# Interface mutations in a minibinder designed against a Bizionia SpoIIAA-like protein

Target, a SpoIIAA-like protein from Bizionia: MKIINNSLGFCELTFYEYYVISVVHEGVNLTSELSLKISAVILNFYKGKPFTYITHRKHSYSLDPLIYKNTSQVENLIAFGVVTQDYYNEQNTEVERLFLKKPYMVFPSLLEAKNWATLVYKKHLSKVTD

Starting binder, 72 residues: DKETKKNYKEYKKIYKKVQKLVKAGKNADKKEAYKVVFELQPLAKKAIKNGDKELTIMVYYLHLMVYDEVLN

Backbone model:
């Protein structure tokens, strides 16, 4: 269930109940400062509720992989997904995984990423009921 | 078919590694746990490419299990 879109000028955020989809604009250099702006908007939306972050890499942009250390500290972030059109032709770098201490998965489409996020949420809920 | 059988054989091999890690729990080798996580991504890729939705879901669950039971 799509709830809201939010534009930060350098990325677009589409919020669902338990996952958010991010599209970073072409040519952006995603610094620690910009990453914190994204985090602030997302955390304000979820207000401590569990969520999965999905970045849809539609455009070319750069980032510092060390940003993922801060991402790992977000307690209610329960998983991190990447959608890329290079899924079948490109190997995932292991650098991002080394810094991000959350479940991390790469997908060829938003459909696969959304299905995965649903499974993540259902599994997370089952842990709470035990 | 051949590809489906090959992918299920690989799943079973990784599943046994995960069972061993889960049994060790707190004492599990974290480096081995991350190796298993890294093995699961290409298996998911093969399952998705082959259109095997059931195996894809099984791989997703196994991947989450390593994080839930071993790494977290």
């Amino acid at each position: 269930m799509k709830i809201i879109n939010n534009s930060l000028g350098f990325c677009e955020l589409t919020f669902y109940e338990y996952y958010v989809i991010s599209v970073v604009h072409e040519g952006v250099n995603l610094t620690s400062e910009l990453s914190l702006k994204i985090s602030a908007v997302i955390l304000n939306f979820y207000k401590g509720k569990p969520f999965t972050y999905i970045t849809h890499r539609k455009h070319s942009y750069s980032l510092d992989p060390l940003i993922y250390k801060n991402t790992s500290q977000v307690e209610n972030l329960i998983a991190f997904g990447v959608v890329t059109q290079d899924y079948y032709n490109e190997q995932n770098t292991e650098v991002e995984r080394l810094f991000l201490k959350k479940p991390y998965m790469v997908f060829p489409s938003l459909l696969e990423a959304k299905n995965w996020a649903t499974l993540v949420y259902k599994k997370h809920l089952s842990k709470v009921t035990d | 078919d051949k590809e489906t059988k090959k992918n299920y054989k690989e799943y079973k091999k990784i599943y046994k590694k995960v069972q061993k890690l889960v049994k060790a729990g707190k004492n599990a080798d974290k480096k081995e746990a991350y190796k298993v996580v890294f093995e699961l991504q290409p298996l998911a890729k093969k399952a998705i490419k082959n259109g095997d939705k059931e195996l894809t879901i099984m791989v997703y669950y196994l991947h989450l299990m390593v994080y839930d039971e071993v790494l977290n």

The target site comprised a strand (Y104 to F107), nearby loops (Y87, Y88, K102, P103, P108), a helical face running from E112 to K127, and helical residues E94 and R97. The binder faced it with helix 2, including positions 38 to 49, and helix 3, including positions 57 to 68. All mutations were in the binder, and every residue numbered 87 or higher belongs to the target.

Structures and binding outcomes alike were in silico predictions from a modelled interface, not measurements. Each design was made from, and compared with, the best design so far.

## Design 1: Y60M and Y67R

The Y60M/Y67R variant was predicted to lose much of its affinity for the target. On helix 3, Y60 had rested against target M105, F107, W116 and L119 and hydrogen-bonded to E112, while Y67 had covered K102 and P103. The variant could not be placed reliably. Removing both rings probably cost buried surface, although their contributions could not be separated.

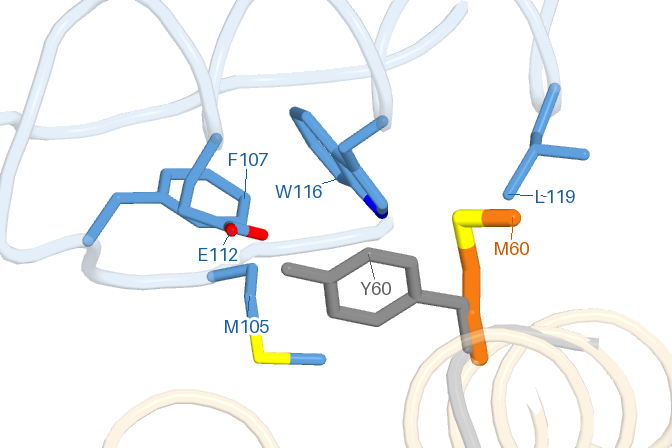
Y60M laid onto the earlier pose near M105, F107, E112 and W116, with the old side chain gray, the new one orange and target residues blue. These views use one predicted model apiece and draw its polar contacts as dashes; the description keeps to bonds found in a majority of the models.

## Design 2: Y67E

Predicted binding under Y67E was impaired. The tyrosine had lain against target loop residues K102 and P103, and no dependable arrangement emerged with glutamate. An acid might seem a natural partner for K102, but the result suggested that this loop preferred a ring against its proline and lysine carbons.

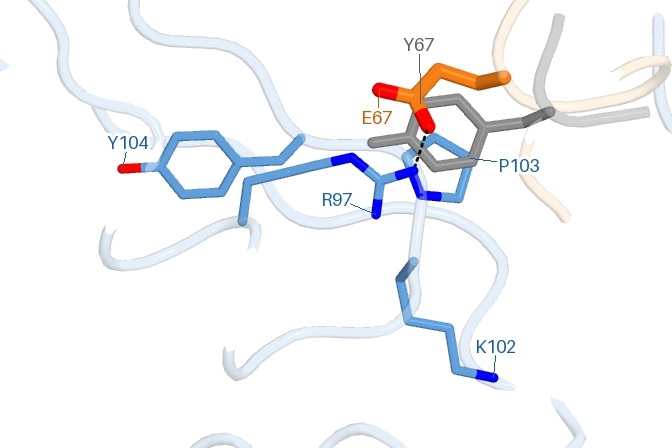
Y67E beside target R97, K102, P103 and Y104.

## Design 3: L64E and D68R

Computed binding after L64E and D68R was greatly reduced. Binder L64 had nestled among P103, V120 and K123, and D68 had formed salt bridges with K123 and K127. The variant's position was uncertain. Burying an acid, setting arginine against lysines, or both could have been responsible.

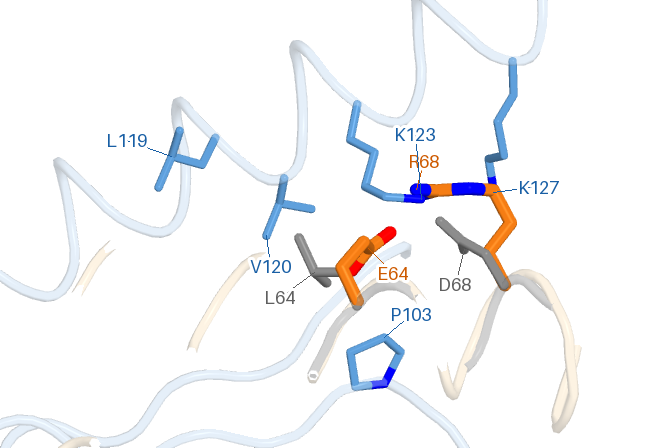
L64E and D68R laid onto the earlier pose near target P103, V120, K123 and K127.

## Design 4: Y60W

The Y60W variant was predicted to gain a great deal of affinity. Tryptophan kept the contacts with target M105, F107, W116 and L119, exchanged the E112 hydrogen bond for packing, and reached N115. Binder L64 also gained contact with L119. The larger ring apparently filled the space between the target's strand and helix more completely. This became the best design so far, and Y60W was carried forward.

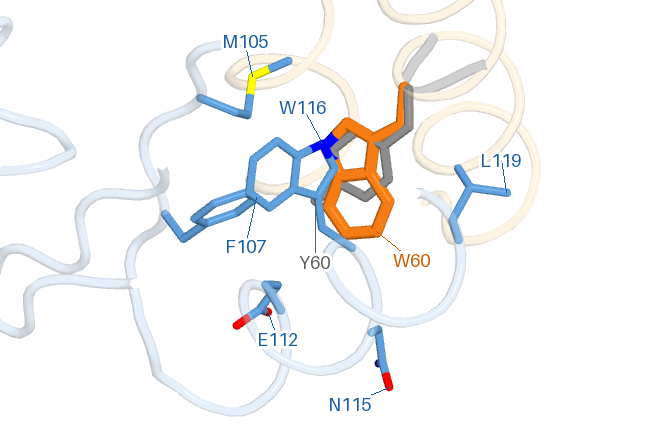
Y60W among target M105, F107, E112, N115, W116 and L119.

## Design 5: H63G and L64M

Modelled binding under H63G and L64M was severely impaired. Binder H63 had contacted P103 and M105 and hydrogen-bonded to the Y104 backbone, while L64 had met P103, L119, V120 and K123. No trustworthy complex was obtained. Glycine removes the side chain and tends to destabilize helices, but the more flexible methionine may also have contributed.

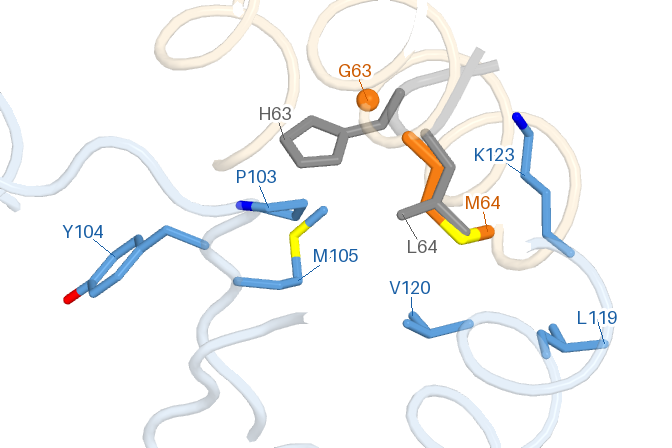
H63G and L64M near target P103, Y104, M105, L119 and V120.

## Design 6: K45R

Predicted binding after K45R was essentially unchanged. On helix 2, lysine had leaned on target Y87 and hydrogen-bonded to its backbone, whereas arginine only grazed E90. The lysine's interactions with this loop therefore seemed dispensable. K45 was retained.

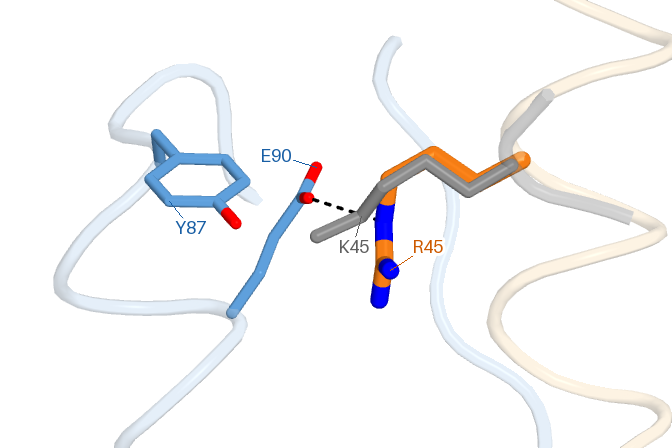
K45R beside target Y87 and E90.

## Design 7: I48R

The I48R variant was expected to bind far more weakly. Isoleucine on helix 2 had touched target P108, and arginine instead formed a salt bridge with E112. Meanwhile, binder W60 lost contact with M105 and E112, and Q41 with M105. The new charge pair apparently came at the expense of more valuable packing nearby.

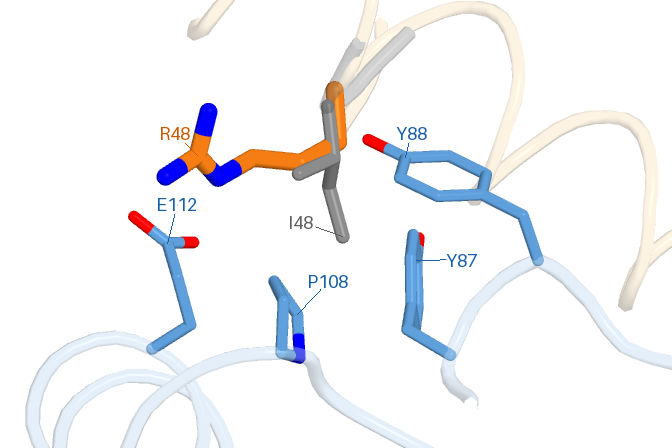
I48R near target Y87, Y88, P108 and E112.

## Design 8: H63S

Computed binding under H63S was impaired. Serine only brushed target M105, losing the histidine's P103 contact and its hydrogen bond to the Y104 backbone. Binder K49 also left Y88. Although serine can form hydrogen bonds, it was probably too short to reach the strand's backbone.

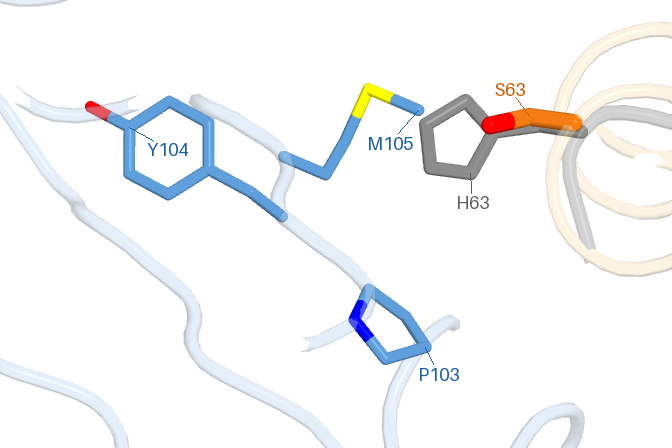
H63S facing target P103, Y104 and M105.

## Design 9: I48Y and I57T

Modelled binding after I48Y and I57T was reduced. Tyrosine kept the target P108 contact and added E112, while threonine on helix 3 sat more closely against L119 than isoleucine had. However, binder W60 lost M105, as it had with I48R. This suggested that a large residue at 48 disturbed the tryptophan, though I57T could not be excluded as a cause.

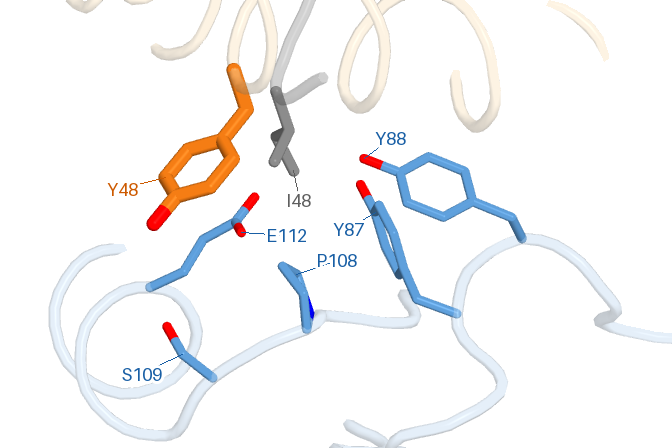
I48Y near target Y87, Y88, P108, S109 and E112.

## Design 10: F38A

The F38A variant was predicted to keep roughly the affinity of the best design so far. Phenylalanine on helix 2 had lain against target R97, while alanine made only glancing contact with E94 and R97. The ring appeared to add little here, and the mutation was not carried forward.

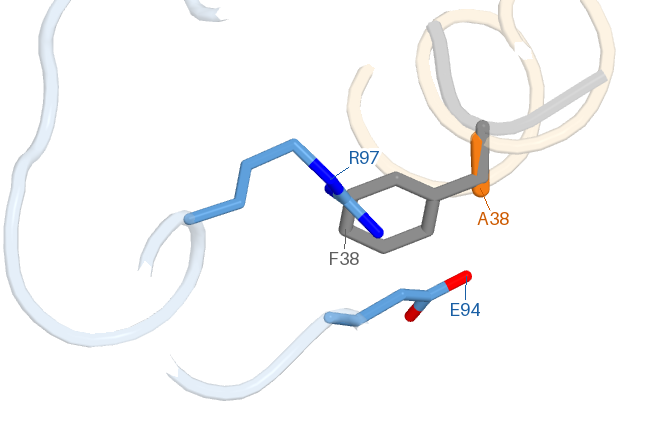
F38A beside target E94 and R97.

## Design 11: W60V

Predicted binding under W60V was severely impaired. Valine retained target M105 and W116 but lost F107, E112, N115 and L119. Binder I48 gained F107, yet Q41 lost M105 and L64 lost L119. Hydrophobicity alone seemed insufficient at position 60, where a small branched side chain could not span the site.

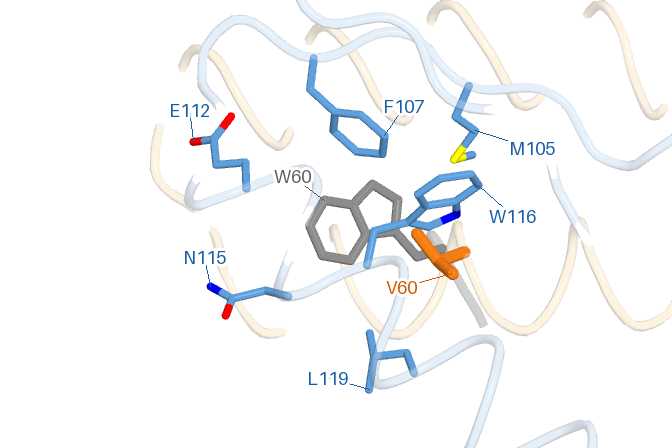
W60V among target M105, F107, E112, N115, W116 and L119.

## Design 12: W60V and Y67V

Computed binding after W60V and Y67V was greatly reduced. The mutations removed the rings that had covered the target's M105 and W116 patch and its K102 and P103 loop, and the variant had no reliable placement. Because W60V alone had been very costly, the effect of Y67V remained unresolved.

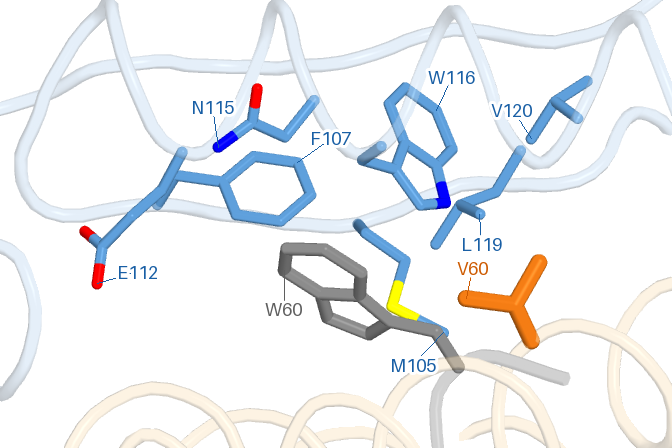
W60V near target M105, F107, W116, L119 and V120.

## Design 13: L64V

The L64V variant was predicted to suffer a large loss of affinity. Leucine had reached target P103, L119, V120 and K123, but valine kept only K123, and binder Y61 lost L119. Leucine's extra length probably let it bridge the target's loop and helix, and valine is also less suited to a helical backbone.

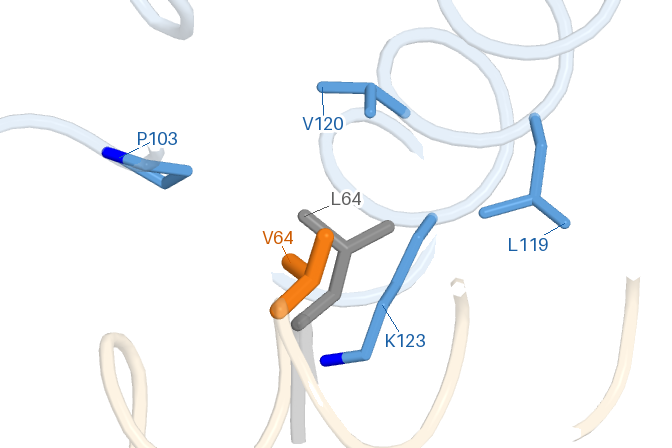
L64V among target P103, L119, V120 and K123.

## Design 14: H63I

Modelled binding under H63I was strongly impaired. Isoleucine skimmed target M105, without the histidine's P103 contact or Y104 hydrogen bond, and binder Y61 lost L119. A new hydrogen bond from Q41 to R97 and contact between A44 and M105 did not compensate. The strand edge seemed to prefer a flat, polar ring to a branched hydrocarbon.

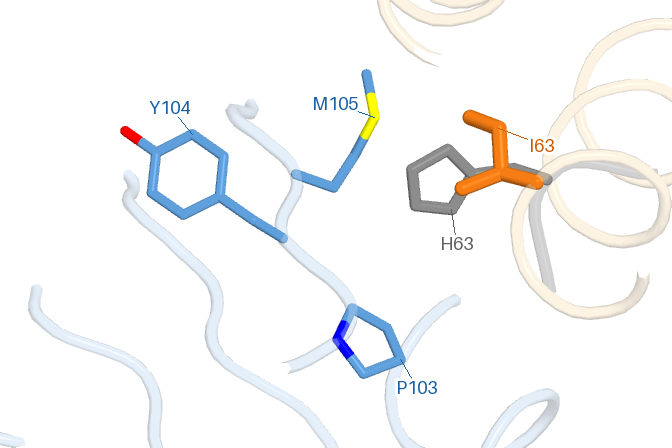
H63I facing target P103, Y104 and M105.

## Design 15: K49D and I57W

Predicted binding after K49D and I57W was about the same. Aspartate gave up the lysine's contact with target Y88 and scarcely reached Y87, while tryptophan turned a marginal L119 contact into a fuller one. Binder Q41 gained a hydrogen bond to R97, and A44 met M105. Either both positions were tolerant or their effects cancelled. Neither mutation was kept.

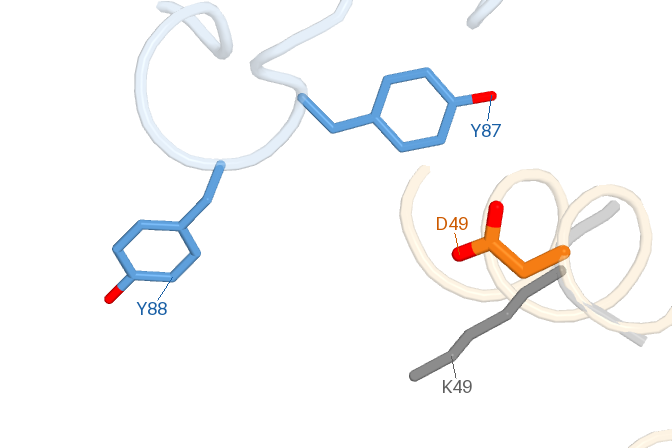
K49D beside target Y87 and Y88.

## Design 16: H63Y and D68S

The H63Y/D68S variant was expected to lose much of its affinity. It lacked both the histidine that had bonded to target Y104 and the acid that had paired with K123 and K127, and its bound arrangement was uncertain. Tyrosine may have been too bulky, and serine cannot form salt bridges, but neither mutation was tested alone.

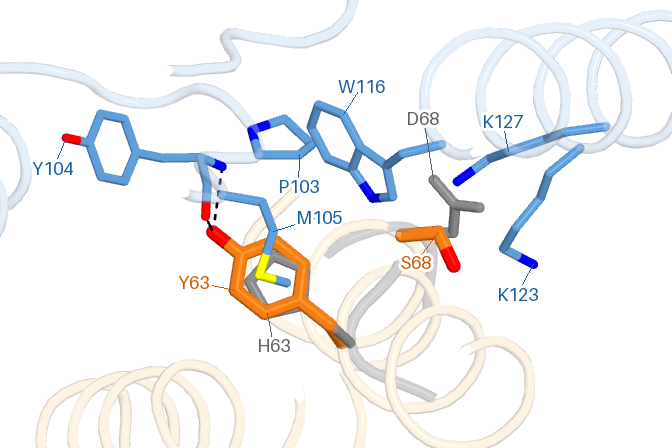
H63Y and D68S near target P103, Y104, M105, K123 and K127.

## Design 17: P42K and I57V

Computed binding under P42K and I57V was improved. Neither proline nor lysine at 42 engaged the target consistently, and valine at 57, like isoleucine, only grazed L119, so direct contacts did not explain the gain. Elsewhere, binder F38 gained E94 and A44 gained M105. Removing a proline may have helped helix 2 settle, but the mutations were not separated. Both were carried forward in the new best design so far.

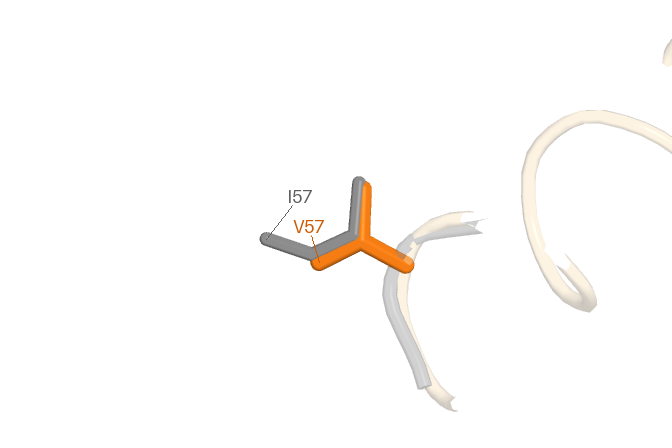
I57V, with no target residue close enough to be drawn.

## Design 18: K45M

Modelled binding after K45M was essentially unchanged. Lysine had contacted target Y87 and hydrogen-bonded to its backbone. Methionine stayed against Y87, bonded to it through its own backbone and reached V106, while binder I48 gained E112. The added contacts brought no clear benefit, again suggesting a tolerant position, and K45 was retained.

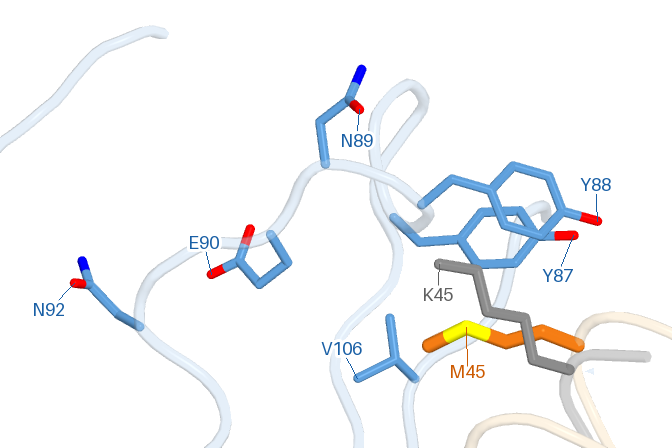
K45M near target Y87, Y88, N92 and V106.

## The best design and what the predictions favored

Design 17 was the best overall. It carried P42K, I57V and Y60W, had a confidently modelled interface, and was predicted to bind far better than the starting binder.

Final sequence: DKETKKNYKEYKKIYKKVQKLVKAGKNADKKEAYKVVFELQKLAKKAIKNGDKELTVMVWYLHLMVYDEVLN

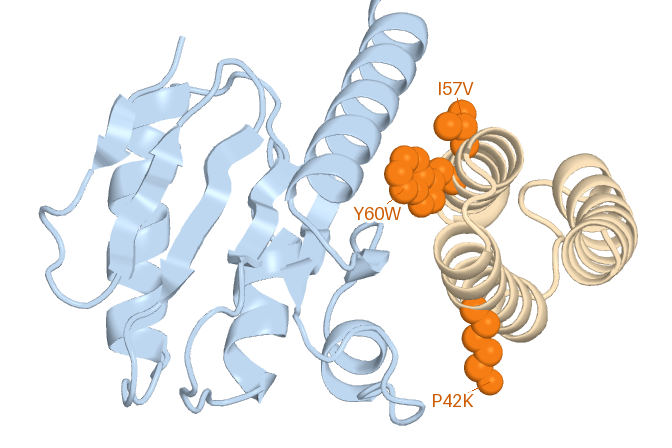
The whole final complex, with the target pale blue, the binder pale orange and side chains that differ from the start as orange spheres.

The predictions favored an interface carried mainly by binder helix 3. Position 60 did best with a large aromatic, tryptophan, lying between target M105 and F107 and the helix bearing W116 and L119. Position 63 favored histidine, which combined packing with a hydrogen bond to the Y104 backbone. Position 64 favored leucine reaching P103 and V120, and position 67 favored tyrosine over glutamate against K102 and P103. An acid at 68 complemented K123 and K127, although its contribution was never isolated.

On helix 2, the predictions favored isoleucine at 48, as well as lysine in place of proline at 42 when paired with valine at 57 on helix 3. Positions 38 and 45 tolerated the substitutions tried. The changes to avoid were shrinking residue 60 or 64, replacing H63 or Y67, and placing a large side chain at 48, where new contacts with E112 coincided with poorer packing of W60.